Client: My target is an MnmC-like methyltransferase domain-containing protein from Bacteroidota, with this sequence: MIVRTTEDGSKTVYSEQFKQYYHSVFGAKTESEWVYINLGYLDAIKKFNAIRILEVGFGTGLNAFLSQKMADEHQISTSYVGLEAYPIRSGLFQGLNEDLQIYHTCEWERPKQLSKYFSFEKKEIEVENYEANQTFHLIYFDAFAPDAQPELWTAEIFKKLRKLLVQDGILTTYCSKVTVQKNLKQAGYKIEKHQGPPHKREILRAINLR

The starting minibinder is: MTALQELLAFLRQFRAEQGAKLPPRARELLEQMIALLEENNADLNDGQMDELRDIYEEWRGLVMRWMAEEERRAAQ

The predicted pose of the binder on its target:
């Protein structure tokens, strides 16, 4: 029996395709635009003059691409660190949108200035093992759903991430389940609820007040 | 092709590549989406669009959970 493994990145490619079809068919802003850009990046630039971003679950690079667009458009110096335990294999990321290719062809563990305002680094590591050498203004928490990876959505993980945020720093995530809200509160975040896309539940924003 | 026709083509391809491996509920939802689109020539009214969206969201979540679980088993 040939077992298809997700170590080659096929899970991530399917996840991106699912997001793209959702957008094209239903005519709504993508989840990434609503959750990570609108509630995260665009709010962060109101508070801070330069933005350091950490993403848990780098995936296809969609959030990095959208963040680079915003950094360039708003002329805000932005650095981006993406964590990914299971990178897309080189043969598979060629099937992604051409705009995303650069985030996969660049070297791991090495920052690269992709534009005047945007630098990008990706790290092949599990968030549990990540030891940051800097703090961040904004965290995109884009791990797979709690039902699939419950170990990542614990108060312990969220507390680790909160300690990496500056005061008034922001964590955004697509998941608004009550258990996730409870774990974020236990980890010390202030929780905000915001209007999401039409016909969808409210979405969360978590603030480090400490 | 319209966005709905492109989705139908994608779902048919996904069924061909992964359908036999899917957990029963995920396979059921996949077939429901394909049937909904095929029965209506990929031209849906607002209510059918809402139905498609709900099925798509549940289906996507189940598929991603299934792939993550397969990843964990392979790592043991």
């Amino acid at each position: 029996m040939i077992v298809r493994t997700t170590e080659d990145g096929s899970k991530t490619v399917y996840s991106e395709q699912f997001k793209q079809y959702y957008h094209s068919v239903f005519g709504a802003k993508t989840e990434s635009e609503w959750v990570y850009i609108n509630l995260g990046y665009l709010d962060a630039i109101k508070k801070f003059n330069a933005i350091r971003i950490l993403e848990v679950g780098f995936g296809t690079g969609l959030n990095a691409f959208l963040s680079q667009k915003m950094a360039d458009e708003h002329q805000i110096s932005t650095s981006y660190v993406g964590l990914e335990a299971y990178p897309i294999r080189s043969g598979l990321f060629q099937g992604l949108n051409e705009d995303l290719q650069i985030y996969h062809t660049c070297e791991w563990e090495r920052p690269k200035q992709l534009s005047k305002y945007f630098s990008f680094e990706k790290k092949e590591i599990e968030v549990e093992n990540y030891e940051a050498n800097q703090t961040f203004h904004l965290i995109y928490f884009d791990a797979f759903a709690p039902d699939a990876q419950p170990e990542l959505w614990t108060a312990e993980i969220f507390k680790k991430l909160r300690k990496l945020l500056v005061q008034d720093g922001i964590l955004t995530t697509y998941c608004s389940k009550v258990t996730v809200q409870k774990n974020l509160k236990q980890a010390g975040y202030k929780i905000e609820k915001h209007q999401g896309p039409p016909h969808k539940r409210e979405i969360l924003r978590a603030i480090n007040l400490r | 092709m319209t966005a709905l026709q492109e989705l139908l083509a994608f779902l048919r391809q996904f069924r061909a590549e992964q359908g036999a491996k899917l957990p029963p509920r995920a396979r059921e939802l996949l077939e429901q989406m394909i049937a909904l689109l095929e029965e209506n020539n990929a031209d849906l009214n607002d209510g059918q669009m809402d139905e498609l969206r709900d099925i798509y969201e549940e289906w996507r979540g189940l598929v991603m959970r299934w792939m993550a679980e397969e990843e964990r088993r392979a790592a043991q």

Consultant: Every structure and outcome here is a model's prediction, untested by experiment.

Client: Will Q18E let the binder engage the target more strongly?

Consultant: No, about as strongly, by prediction. In helix 1, the binder's Gln18 only grazes target Tyr14, while glutamate hydrogen-bonds to it. However, binder Phe14 loses its packing against target Phe18, which may offset the gain. The starting design remains the running best.

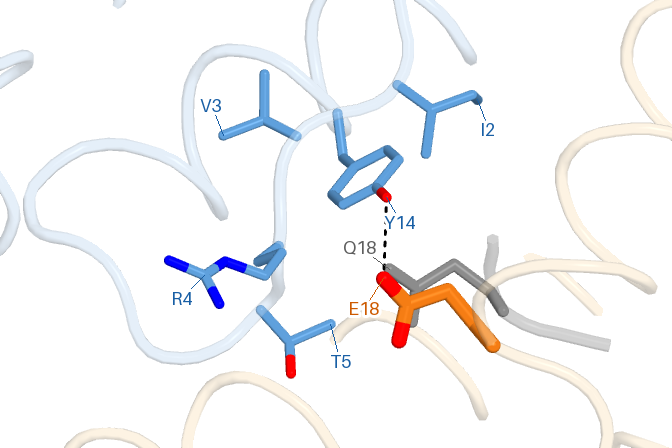
Q18E near target Tyr14, with the old side chain gray, the new one orange and target residues blue. Throughout, dashed lines are the polar contacts of just the one model drawn; the text follows the consensus of the predictions, so the two can differ.

Client: Can I order Y56V and count on keeping binding?

Consultant: No, binding is predicted to drop. The binder's Tyr56, in helix 3, packs against target Phe18 and Tyr22 and hydrogen-bonds to the Phe18 backbone. Valine gives no reliable pose, plausibly because it has neither the reach nor the hydroxyl for those jobs.

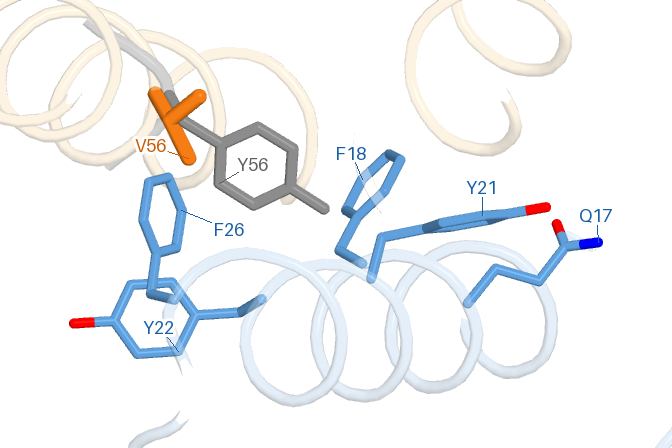
Y56V overlaid on the earlier pose, with target Phe18, Tyr21, Tyr22 and Phe26.

Client: Would F14D with R72Q be considered affinity-maturing?

Consultant: No, the pair erodes predicted affinity. The binder's Phe14, in helix 1, rests against target Tyr14 and Phe18. Its Arg72, in helix 3, forms a salt bridge with target Glu151 and a hydrogen bond to the Ala148 backbone. The variant cannot be placed with confidence. Putting a charge against aromatic rings could be responsible, as could removing the salt bridge.

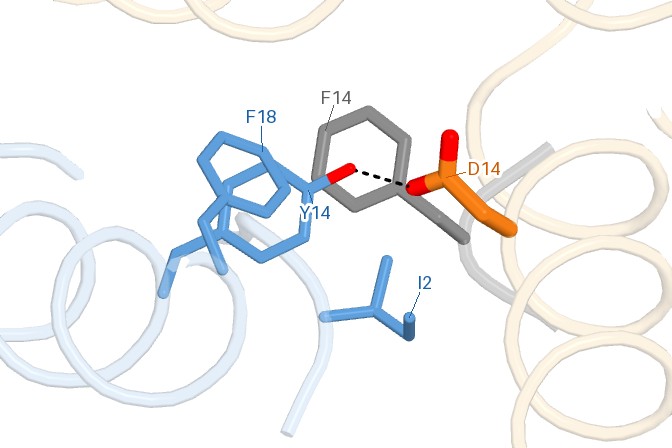
F14D beside target Ile2, Tyr14 and Phe18.

Client: Will the target be bound less tightly after Y56D?

Consultant: Yes, less tightly in the prediction, with no dependable pose. Aspartate can accept hydrogen bonds, but it probably cannot replace tyrosine as a donor to the target's backbone or cover target Phe18 and Tyr22.

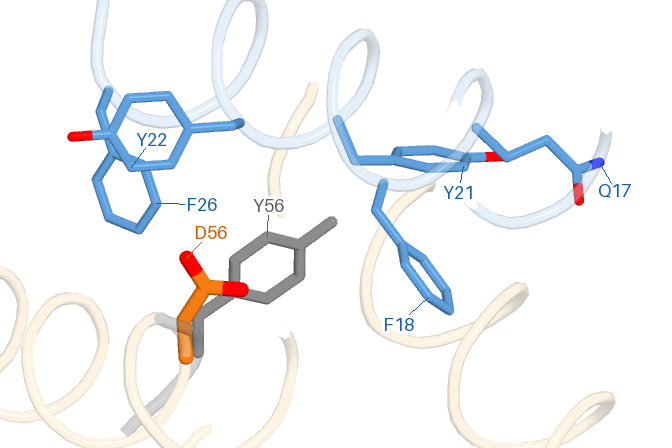
Y56D superimposed on the earlier pose, near target Phe18, Tyr22 and Phe26.

Client: Is E6K with D43N a gain-of-affinity combination?

Consultant: No, predicted affinity is essentially unchanged. Binder position 6, in helix 1, only brushes target Tyr21 with either charge, and loop position 43 makes no lasting contact before or after. Elsewhere, binder Glu71 comes up against the like-charged target Asp8. Both mutated sites seem peripheral, and neither mutation is kept.

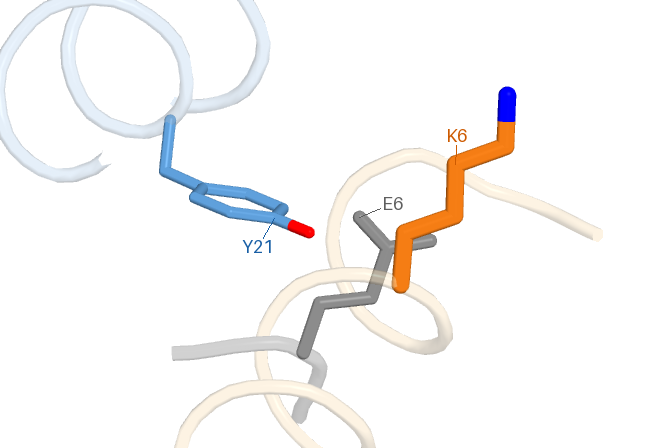
E6K next to target Tyr21.

Client: Is binding preserved, improved or reduced following Y56P?

Consultant: Reduced, the model predicts, and the pose becomes uncertain. Proline removes the ring and hydroxyl that meet target Phe18 and Tyr22. It may also distort helix 3, though the lost side chain is what it shares with the valine and aspartate variants.

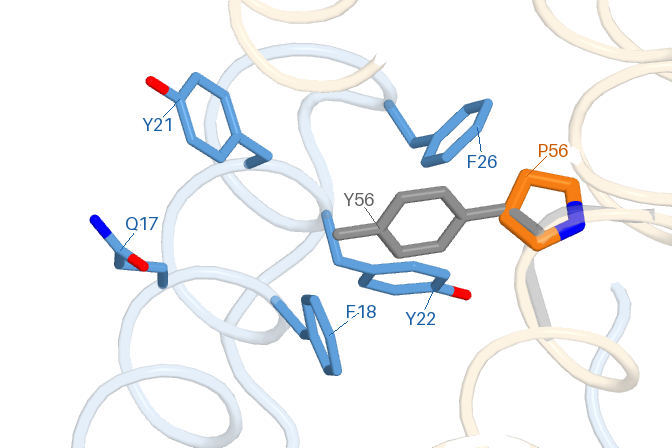
Y56P laid onto the earlier pose, with target Phe18, Tyr22 and Phe26.

Client: Will M64T make the binder engage the target more strongly?

Consultant: No, about as strongly in the model. The binder's Met64, in helix 3, reaches target Lys11, Ser15, Phe18 and Phe144, whereas threonine just skims Phe18. Binder Glu71 also loses its salt bridge to target Lys11. Binder Met67 now packs against Phe18 and may compensate, but the contacts don't fully explain this tolerance. Met64 stays.

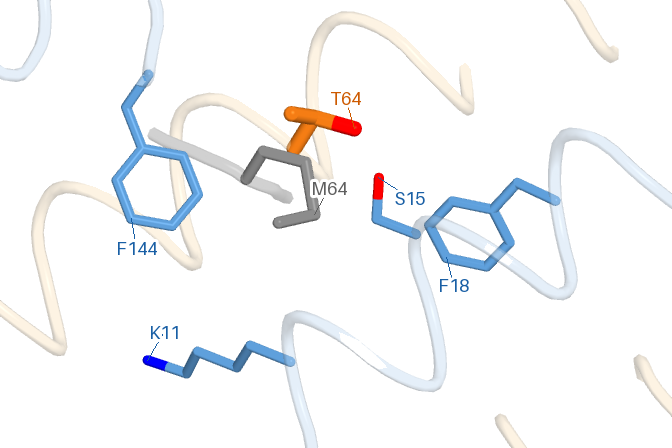
M64T among target Lys11, Ser15, Phe18 and Phe144.

Client: Could I order F10Y with Y56N and expect to retain binding?

Consultant: No, the prediction is that binding drops. The binder's Phe10, in helix 1, packs against target Gln17, Phe18 and Tyr21, and tyrosine adds a hydroxyl there. Asparagine removes the ring at 56. No trustworthy pose emerges. The other Tyr56 trials make Y56N the natural suspect, but the effect of F10Y alone is unknown.

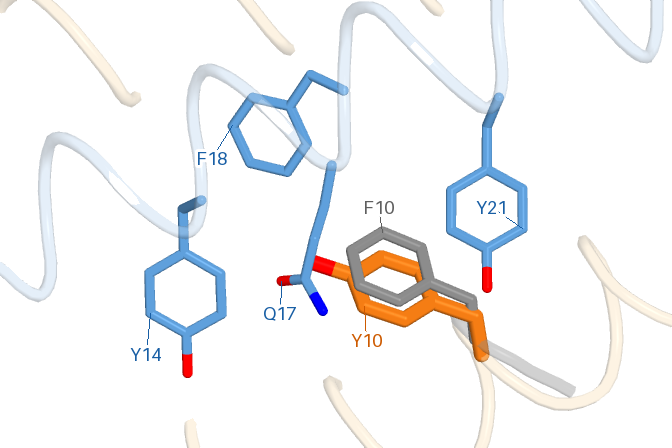
F10Y overlaid on the earlier pose, near target Gln17, Phe18 and Tyr21.

Client: Would L52H count as an affinity-maturing mutation?

Consultant: No, it erodes computed affinity and leaves the binder without a convincing pose. Its Leu52, in helix 3, lies against target Phe26. Histidine is more polar and differently shaped, so it probably suits that hydrophobic contact poorly.

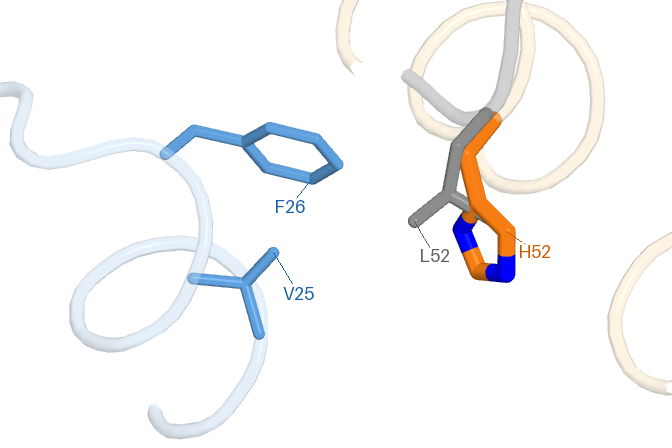
L52H superimposed on the earlier pose, beside target Val25 and Phe26.

Client: Will the target be held less tightly after R53E?

Consultant: Yes, weaker binding is predicted, with no reliable placement. The binder's Arg53, in helix 3, lies along target Tyr22 and Phe26. Arginine's long chain and flat, positive tip suit aromatic rings, and the shorter, negative glutamate likely cannot reproduce that fit.

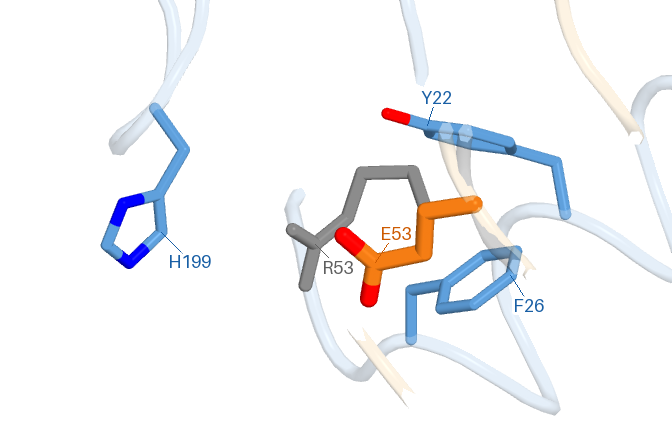
R53E laid onto the earlier pose, with target Tyr22, Phe26 and His199.

Client: Is F10N a gain-of-affinity mutation?

Consultant: No, it reduces predicted affinity, and the model cannot settle on a pose. A small polar amide presumably leaves unfilled the space that binder Phe10 occupies against target Gln17, Phe18 and Tyr21. The starting design is still the running best.

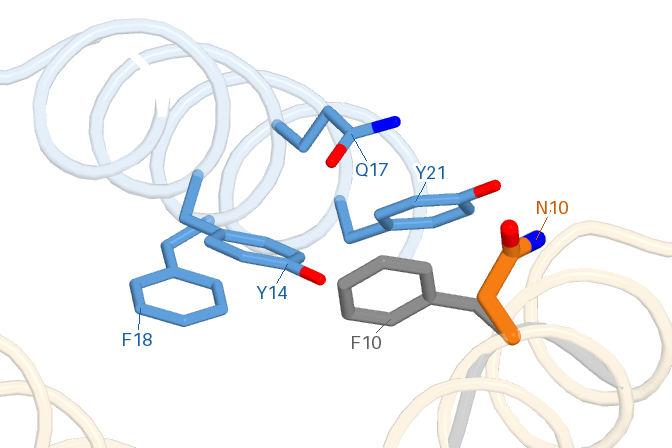
F10N overlaid on the earlier pose, facing target Gln17, Phe18 and Tyr21.

Client: Following Q18E with R60E, is binding preserved, improved or reduced?

Consultant: Improved, according to the prediction. Binder Glu18 hydrogen-bonds to target Tyr14 and now packs against it too. In helix 3, binder Arg60 touches target Phe18 but sits near the positive target Lys200. Glutamate keeps the Phe18 contact without that repulsion. Since Q18E alone changes little, the charge reversal probably makes the difference, by itself or together with Glu18. Both mutations enter the running best.

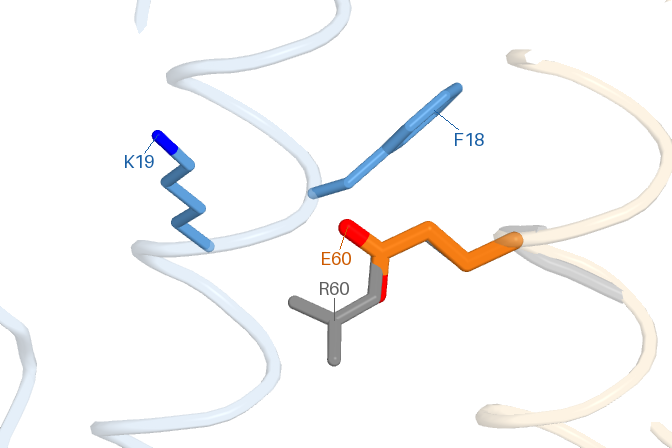
R60E near target Phe18 and Lys19, with the old binder laid onto the new pose.

Client: Will E57L on that design let it engage the target more strongly?

Consultant: Yes, far more strongly, by prediction. The binder's Glu57, in helix 3, packs against target Tyr22 and hydrogen-bonds to it. Leucine gives up the hydrogen bond but packs against both Tyr22 and Tyr174, suggesting that this aromatic site prefers a hydrophobic partner.

The pose also shifts. Binder Arg53 now hydrogen-bonds to target Tyr22 and forms a salt bridge with target Glu31, although it nears the like-charged target Arg201. That rearrangement may supply part of the gain. E57L joins the running best.

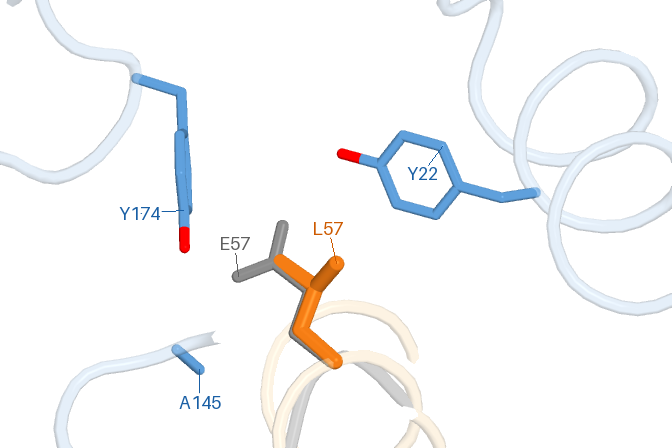
E57L with target Tyr22, Ala145 and Tyr174, the old binder superimposed on the new pose.

Client: Can I order D46E and count on keeping binding?

Consultant: Yes, binding is expected to hold steady. The binder's Asp46, in helix 3, hardly reaches target His199, while the longer glutamate packs against it. Binder Glu17 also picks up a hydrogen bond to target Tyr14. These additions apparently count for little, and Asp46 stays.

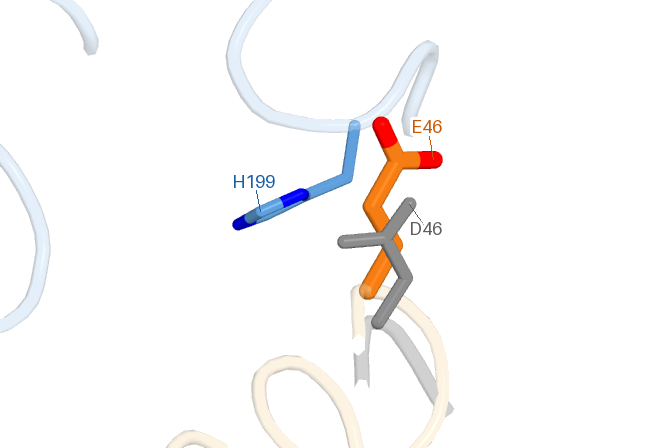
D46E beside target His199.

Client: Would R65I be considered affinity-maturing?

Consultant: Yes, it matures predicted affinity. In the running best, Arg65 of helix 3 packs against target Phe144 and Gln149, hydrogen-bonds to Tyr86 and the Ala148 backbone, and forms a salt bridge with Glu151. Isoleucine surrenders those polar links and packs against Tyr86, Phe144 and Gln149. Binder Glu17 gains its hydrogen bond to target Tyr14 here too.

Polar bonds must compete with water, so a compact hydrophobic side chain may be worth more beside these rings. R65I is carried forward.

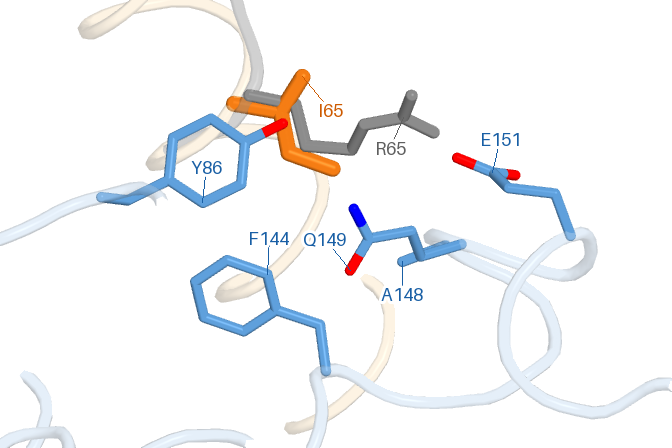
R65I among target Tyr86, Phe144, Ala148, Gln149 and Glu151.

Client: Will the target be bound less tightly after L52M with R53Y?

Consultant: Yes, far less tightly in the prediction. Methionine at binder position 52 loses leucine's contact with target Phe26 and finds no steady replacement. Tyrosine at 53 still packs against target Tyr22, but loses arginine's hydrogen bond to it and its packing against Phe26. The salt bridge to target Glu31 becomes just a hydrogen bond. Releasing Phe26 at both positions is a plausible cause, though the two mutations' shares cannot be separated.

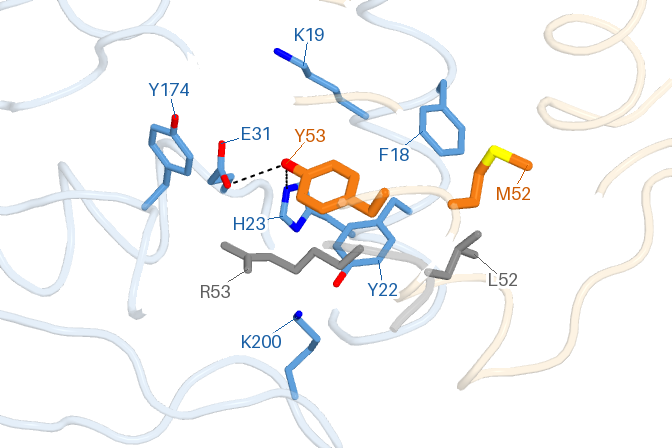
R53Y and L52M, with target residues including Tyr22, Glu31 and Tyr174.

Client: Which design is best overall?

Consultant: The one carrying Q18E, E57L, R60E and R65I, which has a confidently modelled interface and is predicted to bind far better than the start. Its sequence is: MTALQELLAFLRQFRAEEGAKLPPRARELLEQMIALLEENNADLNDGQMDELRDIYLEWEGLVMIWMAEEERRAAQ

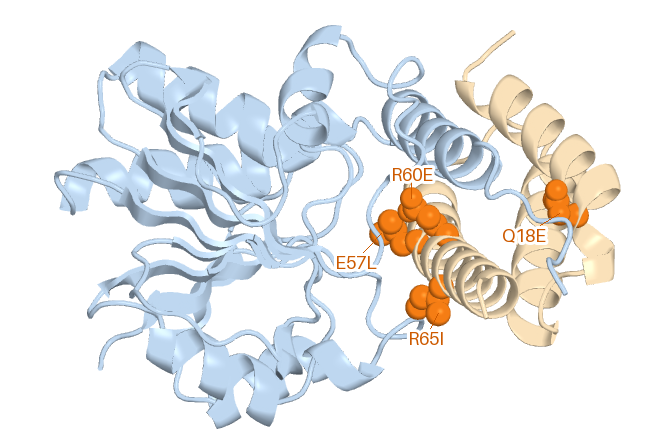
The final complex, with the target pale blue, the binder pale orange and side chains that differ from the start as orange spheres.

Client: What does this target want from a binder?

Consultant: The predictions favor covering its aromatic side chains with well-fitted hydrophobic ones. Binder Phe10, and probably Phe14, should keep their rings around target Phe18, and Leu52 should stay against target Phe26. Tyr56 offers both aromatic packing and a backbone hydrogen bond, and no tested replacement matches it. Leucine at 57, against target Tyr22 and Tyr174, and isoleucine at 65, against target Tyr86 and Phe144, are favored over the original charged residues.

Charge helps where it complements the target. The predictions favor Arg53, which pairs with target Glu31 while lying along Tyr22 and Phe26, and Glu60, which pairs with target Lys19 in the final model, alongside Glu18 at target Tyr14. Binder positions 6, 43, 46 and 64 tolerate the mutations tried. Avoid small or polar replacements at 10, 52 and 56, a negative charge at 53, a positive one at 60, and changes that leave target Phe26 uncovered.